Engineer: The target is YncA, an N-acyltransferase from Actinomycetota, or possibly one domain of it. The site is a patch of loops and neighbouring helices, and the binder is a 77-residue minibinder.

Target sequence: MSSRSAPRGIDIRNLIPQDSEQLRQIYNHAVLSSTATLDLVPRTHADQERWLEQHLGIYPALVAVAKDQPIGYASISPFRPRAGYNSTVEDSVYIDPNYQGQGVGRLLLEHLIVTATSLGFHSCIAHIVADHKASLQLHVGCDFRLVGVEREIGRKFGRWIDMAILQRQLR

Starting binder: RPLTAAEERELLVRRLEELARGNPELEAAVRVAKEKSKNLSAAYAKGFTRQVDQMTGDAEALLIMLQRMARAMDRVN

A model of the two together, with the target as the first chain:
Amino acid sequence: MSSRSAPRGIDIRNLIPQDSEQLRQIYNHAVLSSTATLDLVPRTHADQERWLEQHLGIYPALVAVAKDQPIGYASISPFRPRAGYNSTVEDSVYIDPNYQGQGVGRLLLEHLIVTATSLGFHSCIAHIVADHKASLQLHVGCDFRLVGVEREIGRKFGRWIDMAILQRQLR
Amino acid sequence: RPLTAAEERELLVRRLEELARGNPELEAAVRVAKEKSKNLSAAYAKGFTRQVDQMTGDAEALLIMLQRMARAMDRVN
């Protein structure tokens, strides 16, 4: 039922290595133009290669594709390095600016949740800038619940940034 | 030169076997992962090898991760 607003002509598939450069461009736009990430410097090609390698395995990334071109992606990553956290992941969702506001993020996150659940992960965490209403609404709409707000833990564009922590239990 | 898919899969199998050495439950889980690894692309075989190299924890944590890995292989085959 949550797919009733799914955008036409957009397909979700697994990451392939050929996507890497387009995903780097999508991410680097977010780095330079927004607080969607607290990275301050765009990823180099080497940085993106390391990201690719992390996501060709048990921490998949899903790619939204329009006319054979990646226009967004979602991924899971380890929540923390200690082994007791191995069943908890953190999600990330990034959308090409020209495709934002069209339901692509929800389609990606819904598929990512199904994927993480099918792999046997137990919990998913999101870190979202506290005033990023669209991302907060997206995650709440996918049954994430607010855990709390970490005040002024980031700094970007000359200002202090609050981060909301949201959580969804997977089964 | 880049490794072929077959070479990458063989490296993955070797690393899985090393991880499980001496533990019968882990060895059983590795046999499942080895079977599912037979058709992986070079890129995915390399990615899973990196994941194996990074696995840590007690026997229960490793078993859970190996079972998760086998499911992930099914998704990309």
């Amino acid at each position: 039922m949550s797919s009733r607003s799914a955008p036409r002509g957009i397909d979700i598939r697994n990451l392939i290595p050929q996507d890497s450069e387009q995903l780097r461009q999508i991410y680097n736009h977010a780095v330079l133009s927004s607080t969607a990430t607290l990275d301050l410097v765009p990823r180099t090609h080497a940085d993106q290669e390391r990201w690719l390698e992390q996501h060709l395995g048990i921490y998949p990334a899903l790619v939204a594709v329009a006319k054979d071109q990646p226009i967004g992606y979602a991924s899971i990553s380890p929540f923390r390095p200690r082994a007791g956290y191995n069943s908890t992941v953190e999600d990330s969702v990034y959308i090409d600016p020209n495709y934002q506001g069209q339901g692509v993020g929800r389609l990606l996150l819904e598929h990512l949740i199904v994927t993480a659940t099918s792999l046997g992960f137990h919990s998913c965490i999101a870190h979202i800038v506290a005033d990023h209403k669209a991302s907060l609404q997206l995650h709440v709409g996918c049954d994430f619940r607010l855990v709390g707000v970490e005040r002024e833990i980031g700094r970007k564009f000359g200002r202090w940034i609050d981060m909301a922590i949201l959580q969804r239990q997977l089964r | 030169r880049p490794l072929t898919a077959a070479e990458e899969r063989e490296l993955l199998v070797r690393r899985l076997e090393e991880l499980a050495r001496g533990n019968p439950e882990l060895e059983a889980a590795v046999r499942v992962a080895k079977e599912k690894s037979k058709n992986l692309s070079a890129a995915y075989a390399k990615g899973f090898t990196r994941q194996v190299d990074q696995m840590t924890g007690d026997a229960e944590a490793l078993l859970i991760m190996l079972q998760r890995m086998a499911r992930a292989m099914d998704r990309v085959n």

Analyst: All structures and effects here come from comparing predicted interfaces, with nothing measured. At the start, binder helix 3 lies along target residues Glu53 to Ile58. Helix 4 also meets the target's Ile58 and reaches its Asn14, Asn86, Ser87 and Leu119 to Phe121. Each step is made from the best design so far, the template, and compared with it.

Engineer: What do Arg68His, Met69Phe and Arg75Glu do together in helix 4?

Analyst: They bring a large predicted loss and are dropped. His68 lacks arginine's hydrogen bonds to the target backbone at Asn86 and Gly120. Glu75 gives up a hydrogen bond to target Asn14 and the packing against Pro60, Thr115 and Leu119, while Phe69 still meets target Ile58. Shorter reach at 68 and 75 may matter, but no mutation is isolated.

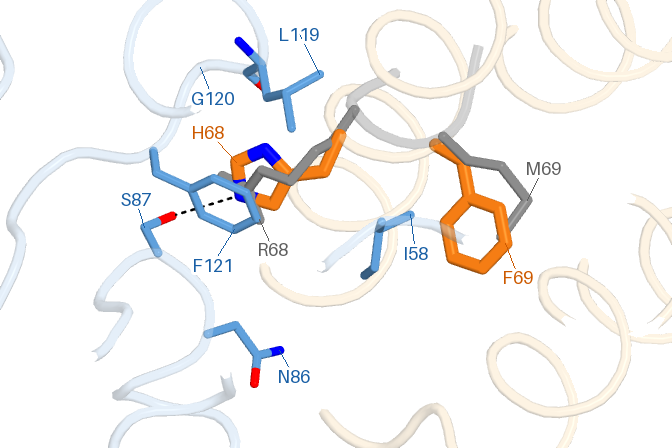
Arg68His and Met69Phe near target Ile58, Asn86 and Leu119, with old side chains gray, new ones orange and target residues blue. Dashes in these pictures mark polar contacts in a single prediction; a bond that most other predictions lack is treated as absent in the text.

Engineer: And Arg68Ile alone?

Analyst: It is predicted to bind better and becomes the template. Arginine's hydrogen bonds disappear, and binder Met65 leaves target Ile58, but Ile68 rests against target Leu119, Gly120 and Phe121. This largely nonpolar patch probably suits a compact hydrophobic group better than a charge that is costly to bury.

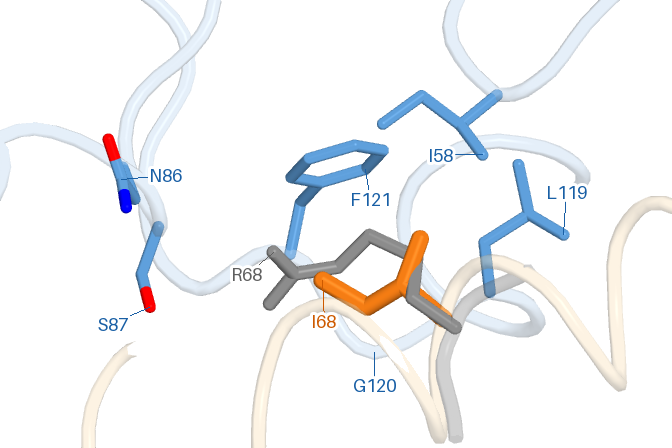
Arg68Ile beside target Leu119, Gly120 and Phe121.

Engineer: How about Gln51Asp in helix 3 with Ile64Met in helix 4?

Analyst: The prediction is about level, so the template stays. Asp51 keeps the hydrogen bond to the backbone of target Ile58 but loses Gln54 and Gly57. Met64 settles against target Ser87, which isoleucine only grazed. The salt bridge to target Glu53 passes from binder Arg50 to Lys46. Gains and losses may cancel.

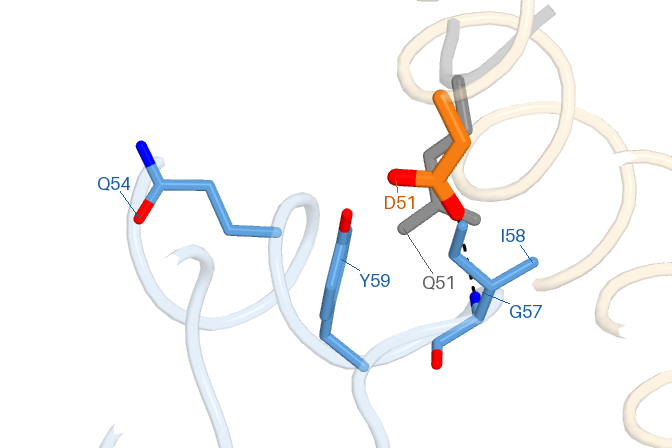
Gln51Asp with target Gln54, Gly57, Ile58 and Tyr59.

Engineer: What about Gln51Arg, with Ala61Lys in helix 4?

Analyst: That pair comes out behind in the prediction. Arg51 reaches target Tyr59 but loses the hydrogen bond to the Ile58 backbone, and Lys61 only brushes target Ala83, Gly84 and Asn86. The lost bond could be responsible, though so could either added positive charge.

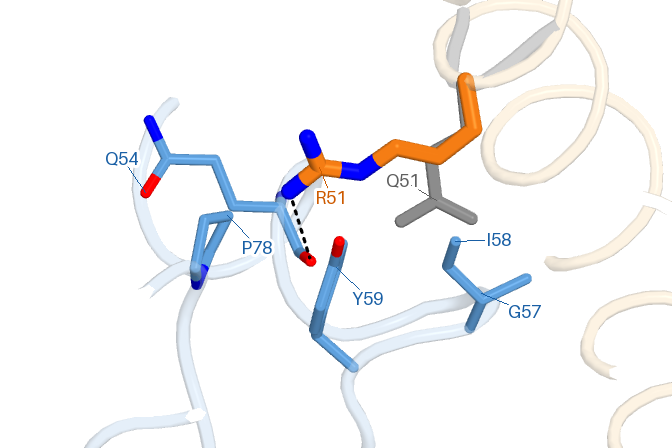
Gln51Arg with target Gln54, Ile58 and Tyr59.

Engineer: Suppose the step combines Phe48Asn and Gln51His in helix 3 with Ile64Ser.

Analyst: It is predicted to bind far worse. The binder cannot be placed reliably, so its new contacts are unknown. In the template, Phe48 covers target Gly57 and Ile58, and a small polar asparagine would plausibly do that poorly, but the other mutations may contribute.

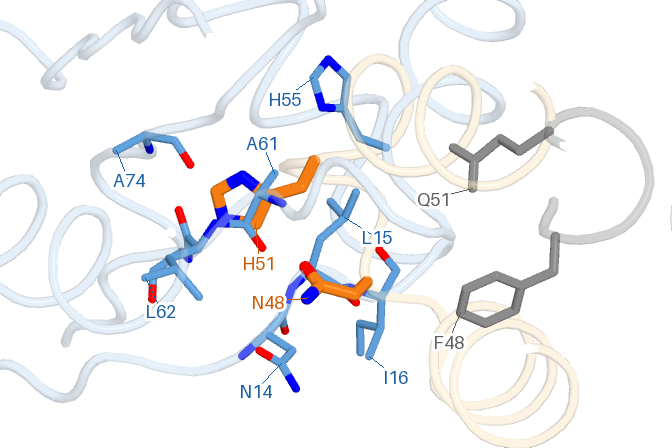
Gln51His and Phe48Asn, with the variant overlaid on the earlier design's pose and target Asn14, Leu15, His55 and Leu62 drawn.

Engineer: What does Tyr44Asn do in helix 3?

Analyst: It is about even by the score and is not kept. Tyrosine lies against target Leu56 and hydrogen bonds to the Leu15 backbone, whereas asparagine bonds to the Leu56 backbone. The ring seems dispensable when a small polar group finds another backbone partner.

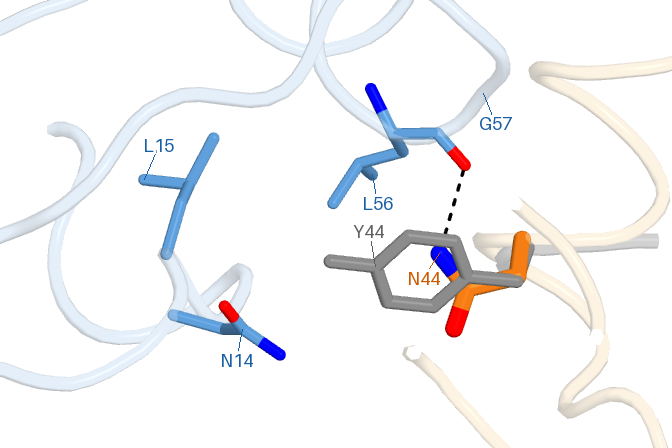
Tyr44Asn near target Leu15 and Leu56.

Engineer: And Lys46Arg, in the same helix?

Analyst: The prediction is essentially unchanged, and the template stays. The positive charge is conserved, and neither side chain holds a lasting contact with the target in this comparison.

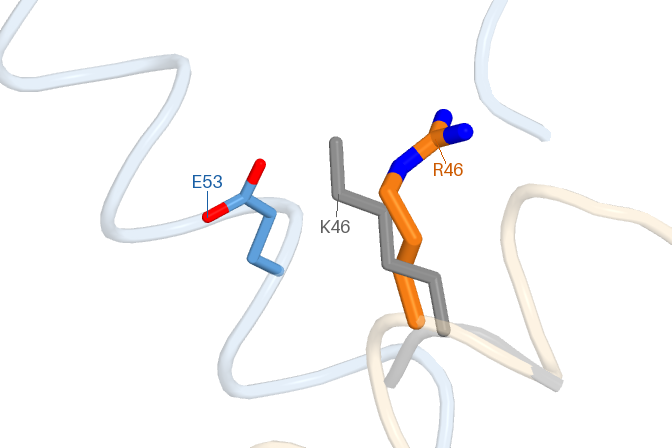
Lys46Arg with target Efrom Glu53.

Engineer: What if Lys46Arg comes with Thr56Asn, in the loop between helices 3 and 4?

Analyst: That is a predicted tie, so neither is kept. Arg46 again finds no stable partner. Asn56 skims target Pro81 as well as Ala83 and Asn86, which threonine already grazed, and such light contact apparently adds little.

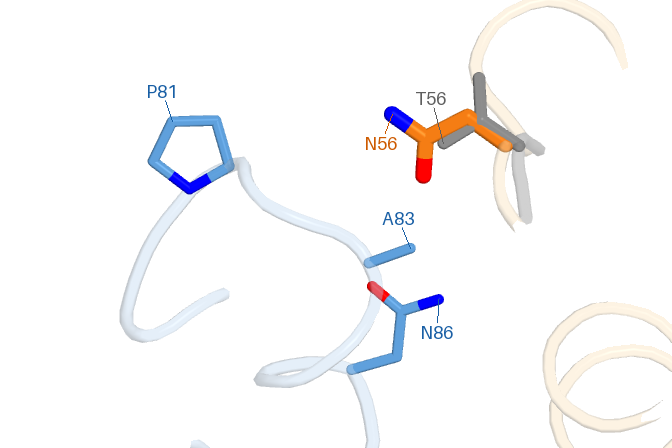
Thr56Asn near target Pro81, Ala83 and Asn86.

Engineer: How do Ile68Leu and Arg71Lys fare in helix 4?

Analyst: They are inferior by the score. Leu68 meets the same target residues as isoleucine. Lys71 still leans on target Leu119 but loses arginine's hydrogen bond to its backbone. That suggests arginine's longer reach is useful, although the altered branching at 68 could also cost something.

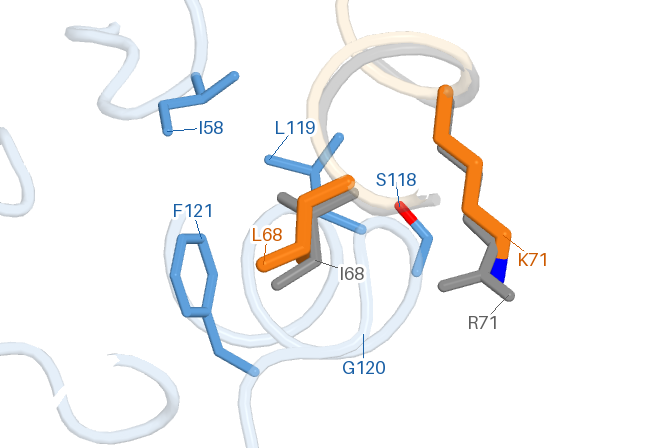
Ile68Leu and Arg71Lys beside target Leu119, Gly120 and Phe121.

Engineer: What happens with Tyr44Asn, Gln51Asp and Thr56Asn together?

Analyst: They give a predicted gain, and all three join Ile68 in the template. Asn44 hydrogen bonds to the backbone of target Leu56. Asp51 bonds to that of target Ile58 and lies against Ile58 and Tyr59, while Asn56 remains peripheral. Binder Lys46 takes over the salt bridge to target Glu53 from Arg50, which gains contact with target Gln54. Each mutation has appeared in a level step, so small effects may be adding up, but the contacts don't clearly explain the gain.

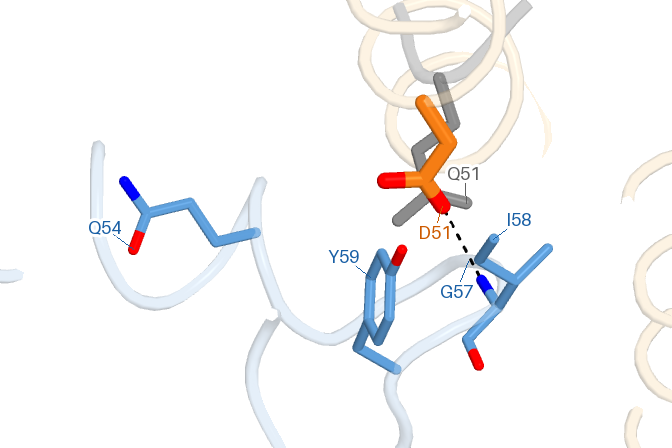
Gln51Asp beside target Gln54, Gly57, Ile58 and Tyr59.

Engineer: What about Glu35Arg in helix 2?

Analyst: It is predicted to bind about as well and is not adopted. Neither residue engages the target steadily, which is probably why reversing the charge matters so little.

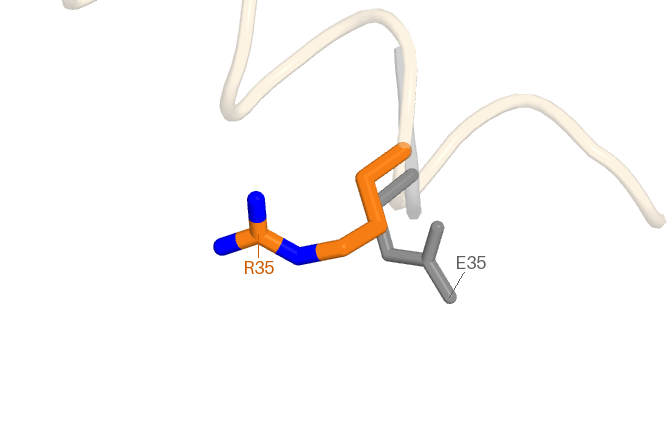
Glu35Arg, with no target residue near enough to draw.

Engineer: And the reversion Asn44Tyr, with Met65Gln in helix 4?

Analyst: They come out far behind in the prediction, with no trustworthy placement of the binder. In the template, Asn44 bonds to target Leu56 and Met65 rests against target Asn86. Since earlier templates tolerate Tyr44, suspicion falls on making position 65 polar, though that mutation is not isolated.

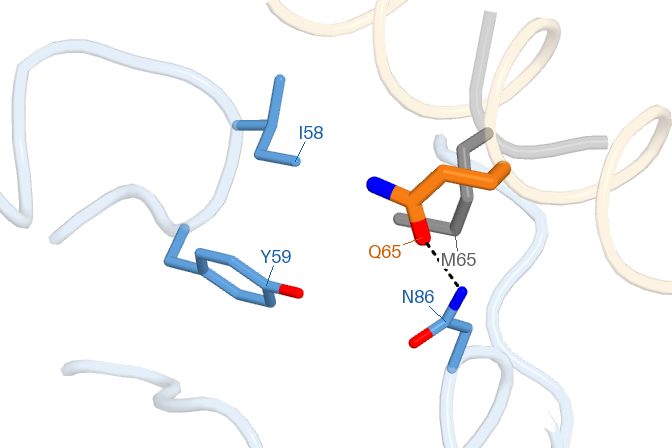
Met65Gln with target Ile58, Tyr59 and Asn86.

Engineer: What do Asp51Glu and Asn56Met do?

Analyst: They cause a large predicted loss. Glu51 still touches target Ile58 and Tyr59 but loses the hydrogen bond to the Ile58 backbone, while the backbone of Met56 gains one to target Asn86. Length alone is an unlikely explanation, since glutamine is as long as glutamate and can make the Ile58 bond. An acid left without its partner may be costly, as may methionine in the loop.

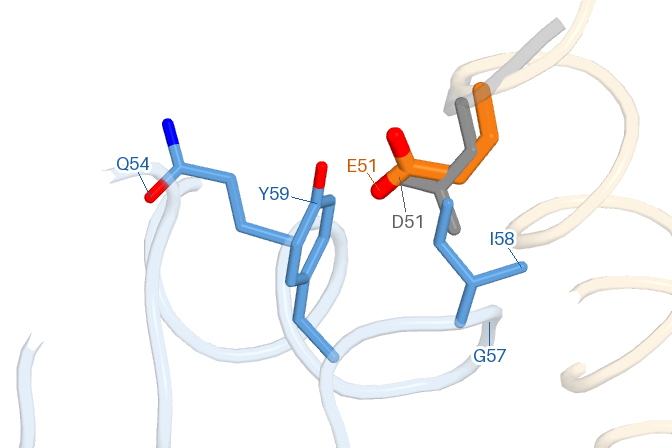
Asp51Glu near target Gly57, Ile58 and Tyr59.

Engineer: How does Arg50Gly fare in helix 3?

Analyst: It is far inferior by the score, and no dependable bound arrangement emerges. Arg50 lies along target Glu53 and Gln54 in the template. Glycine removes that side chain and also tends to destabilize helices, so either effect could be at work.

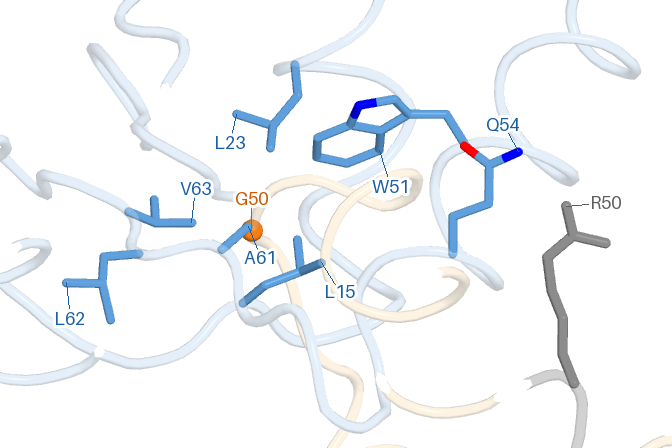
Arg50Gly, with the variant overlaid on the earlier design's pose and target Leu15, Trp51 and Gln54 drawn.

Engineer: What about Ala61Ser with Ile64Met?

Analyst: The pair comes out ahead in the prediction and enters the template. The Ser61 hydroxyl hydrogen bonds to target Asn86, where alanine had no lasting contact, and the longer, flexible Met64 fits against target Asn86 and Ser87. The backbone of binder Asn56 also bonds to Asn86, though Asp51 loses touch with target Tyr59. Fuller engagement of Asn86 is the likely benefit, but neither mutation can take sole credit.

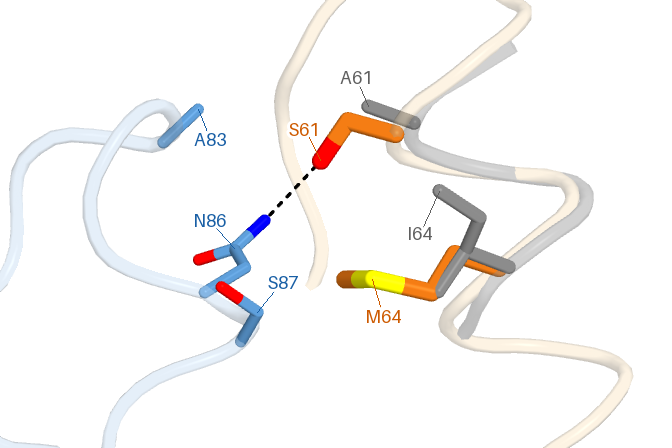
Ile64Met and Ala61Ser beside target Ala83, Asn86 and Ser87.

Engineer: And Lys46Glu, Arg50Phe and Arg75Met?

Analyst: That design is predicted to bind far worse, and its position is too uncertain to read contacts from. In the template, Lys46 and Arg50 meet target Glu53, while Arg75 bonds to target Asn14 and lies against Thr115 and Leu119. All these positive charges go, and Glu46 may repel Glu53, but their shares of the loss are unknown.

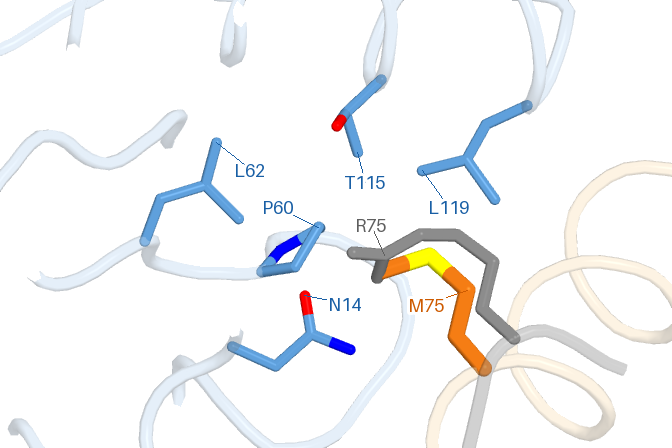
Arg75Met with target Asn14, Thr115 and Leu119.

Engineer: Which design is best overall?

Analyst: The one carrying Tyr44Asn, Gln51Asp, Thr56Asn, Ala61Ser, Ile64Met and Arg68Ile. It is predicted to bind far better than the start, with a confidently modelled interface.

Its sequence: RPLTAAEERELLVRRLEELARGNPELEAAVRVAKEKSKNLSAANAKGFTRDVDQMNGDAESLLMMLQIMARAMDRVN

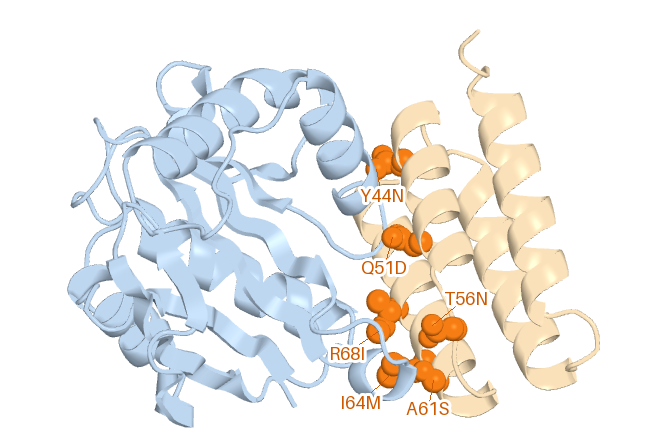
The whole final complex, with the target pale blue, the binder pale orange and side chains that differ from the start as orange spheres.

Engineer: So what does this target want from a binder?

Analyst: The predictions favor a hydrophobic centre, with binder Phe48, Met69 and Ala72 around target Ile58, and Ile68 against target Leu119 to Phe121. Ile68 is the only gain traced to a single mutation.

Around that centre, they favor short polar side chains at binder positions 44 and 51 that bond to the backbone of target Leu56 and Ile58, and binder Asn56, Ser61, Met64 and Met65 gathered around target Asn86. Long, positive side chains suit the edges: binder Lys46 and Arg50 by target Glu53, Arg71 by target Leu119, and Arg75 by target Asn14.

They disfavor glycine at binder position 50. With less certainty, because these mutations come in groups, they also disfavor polar replacements at 48 and 65, arginine or glutamate at 51, and giving up the arginines at 71 and 75.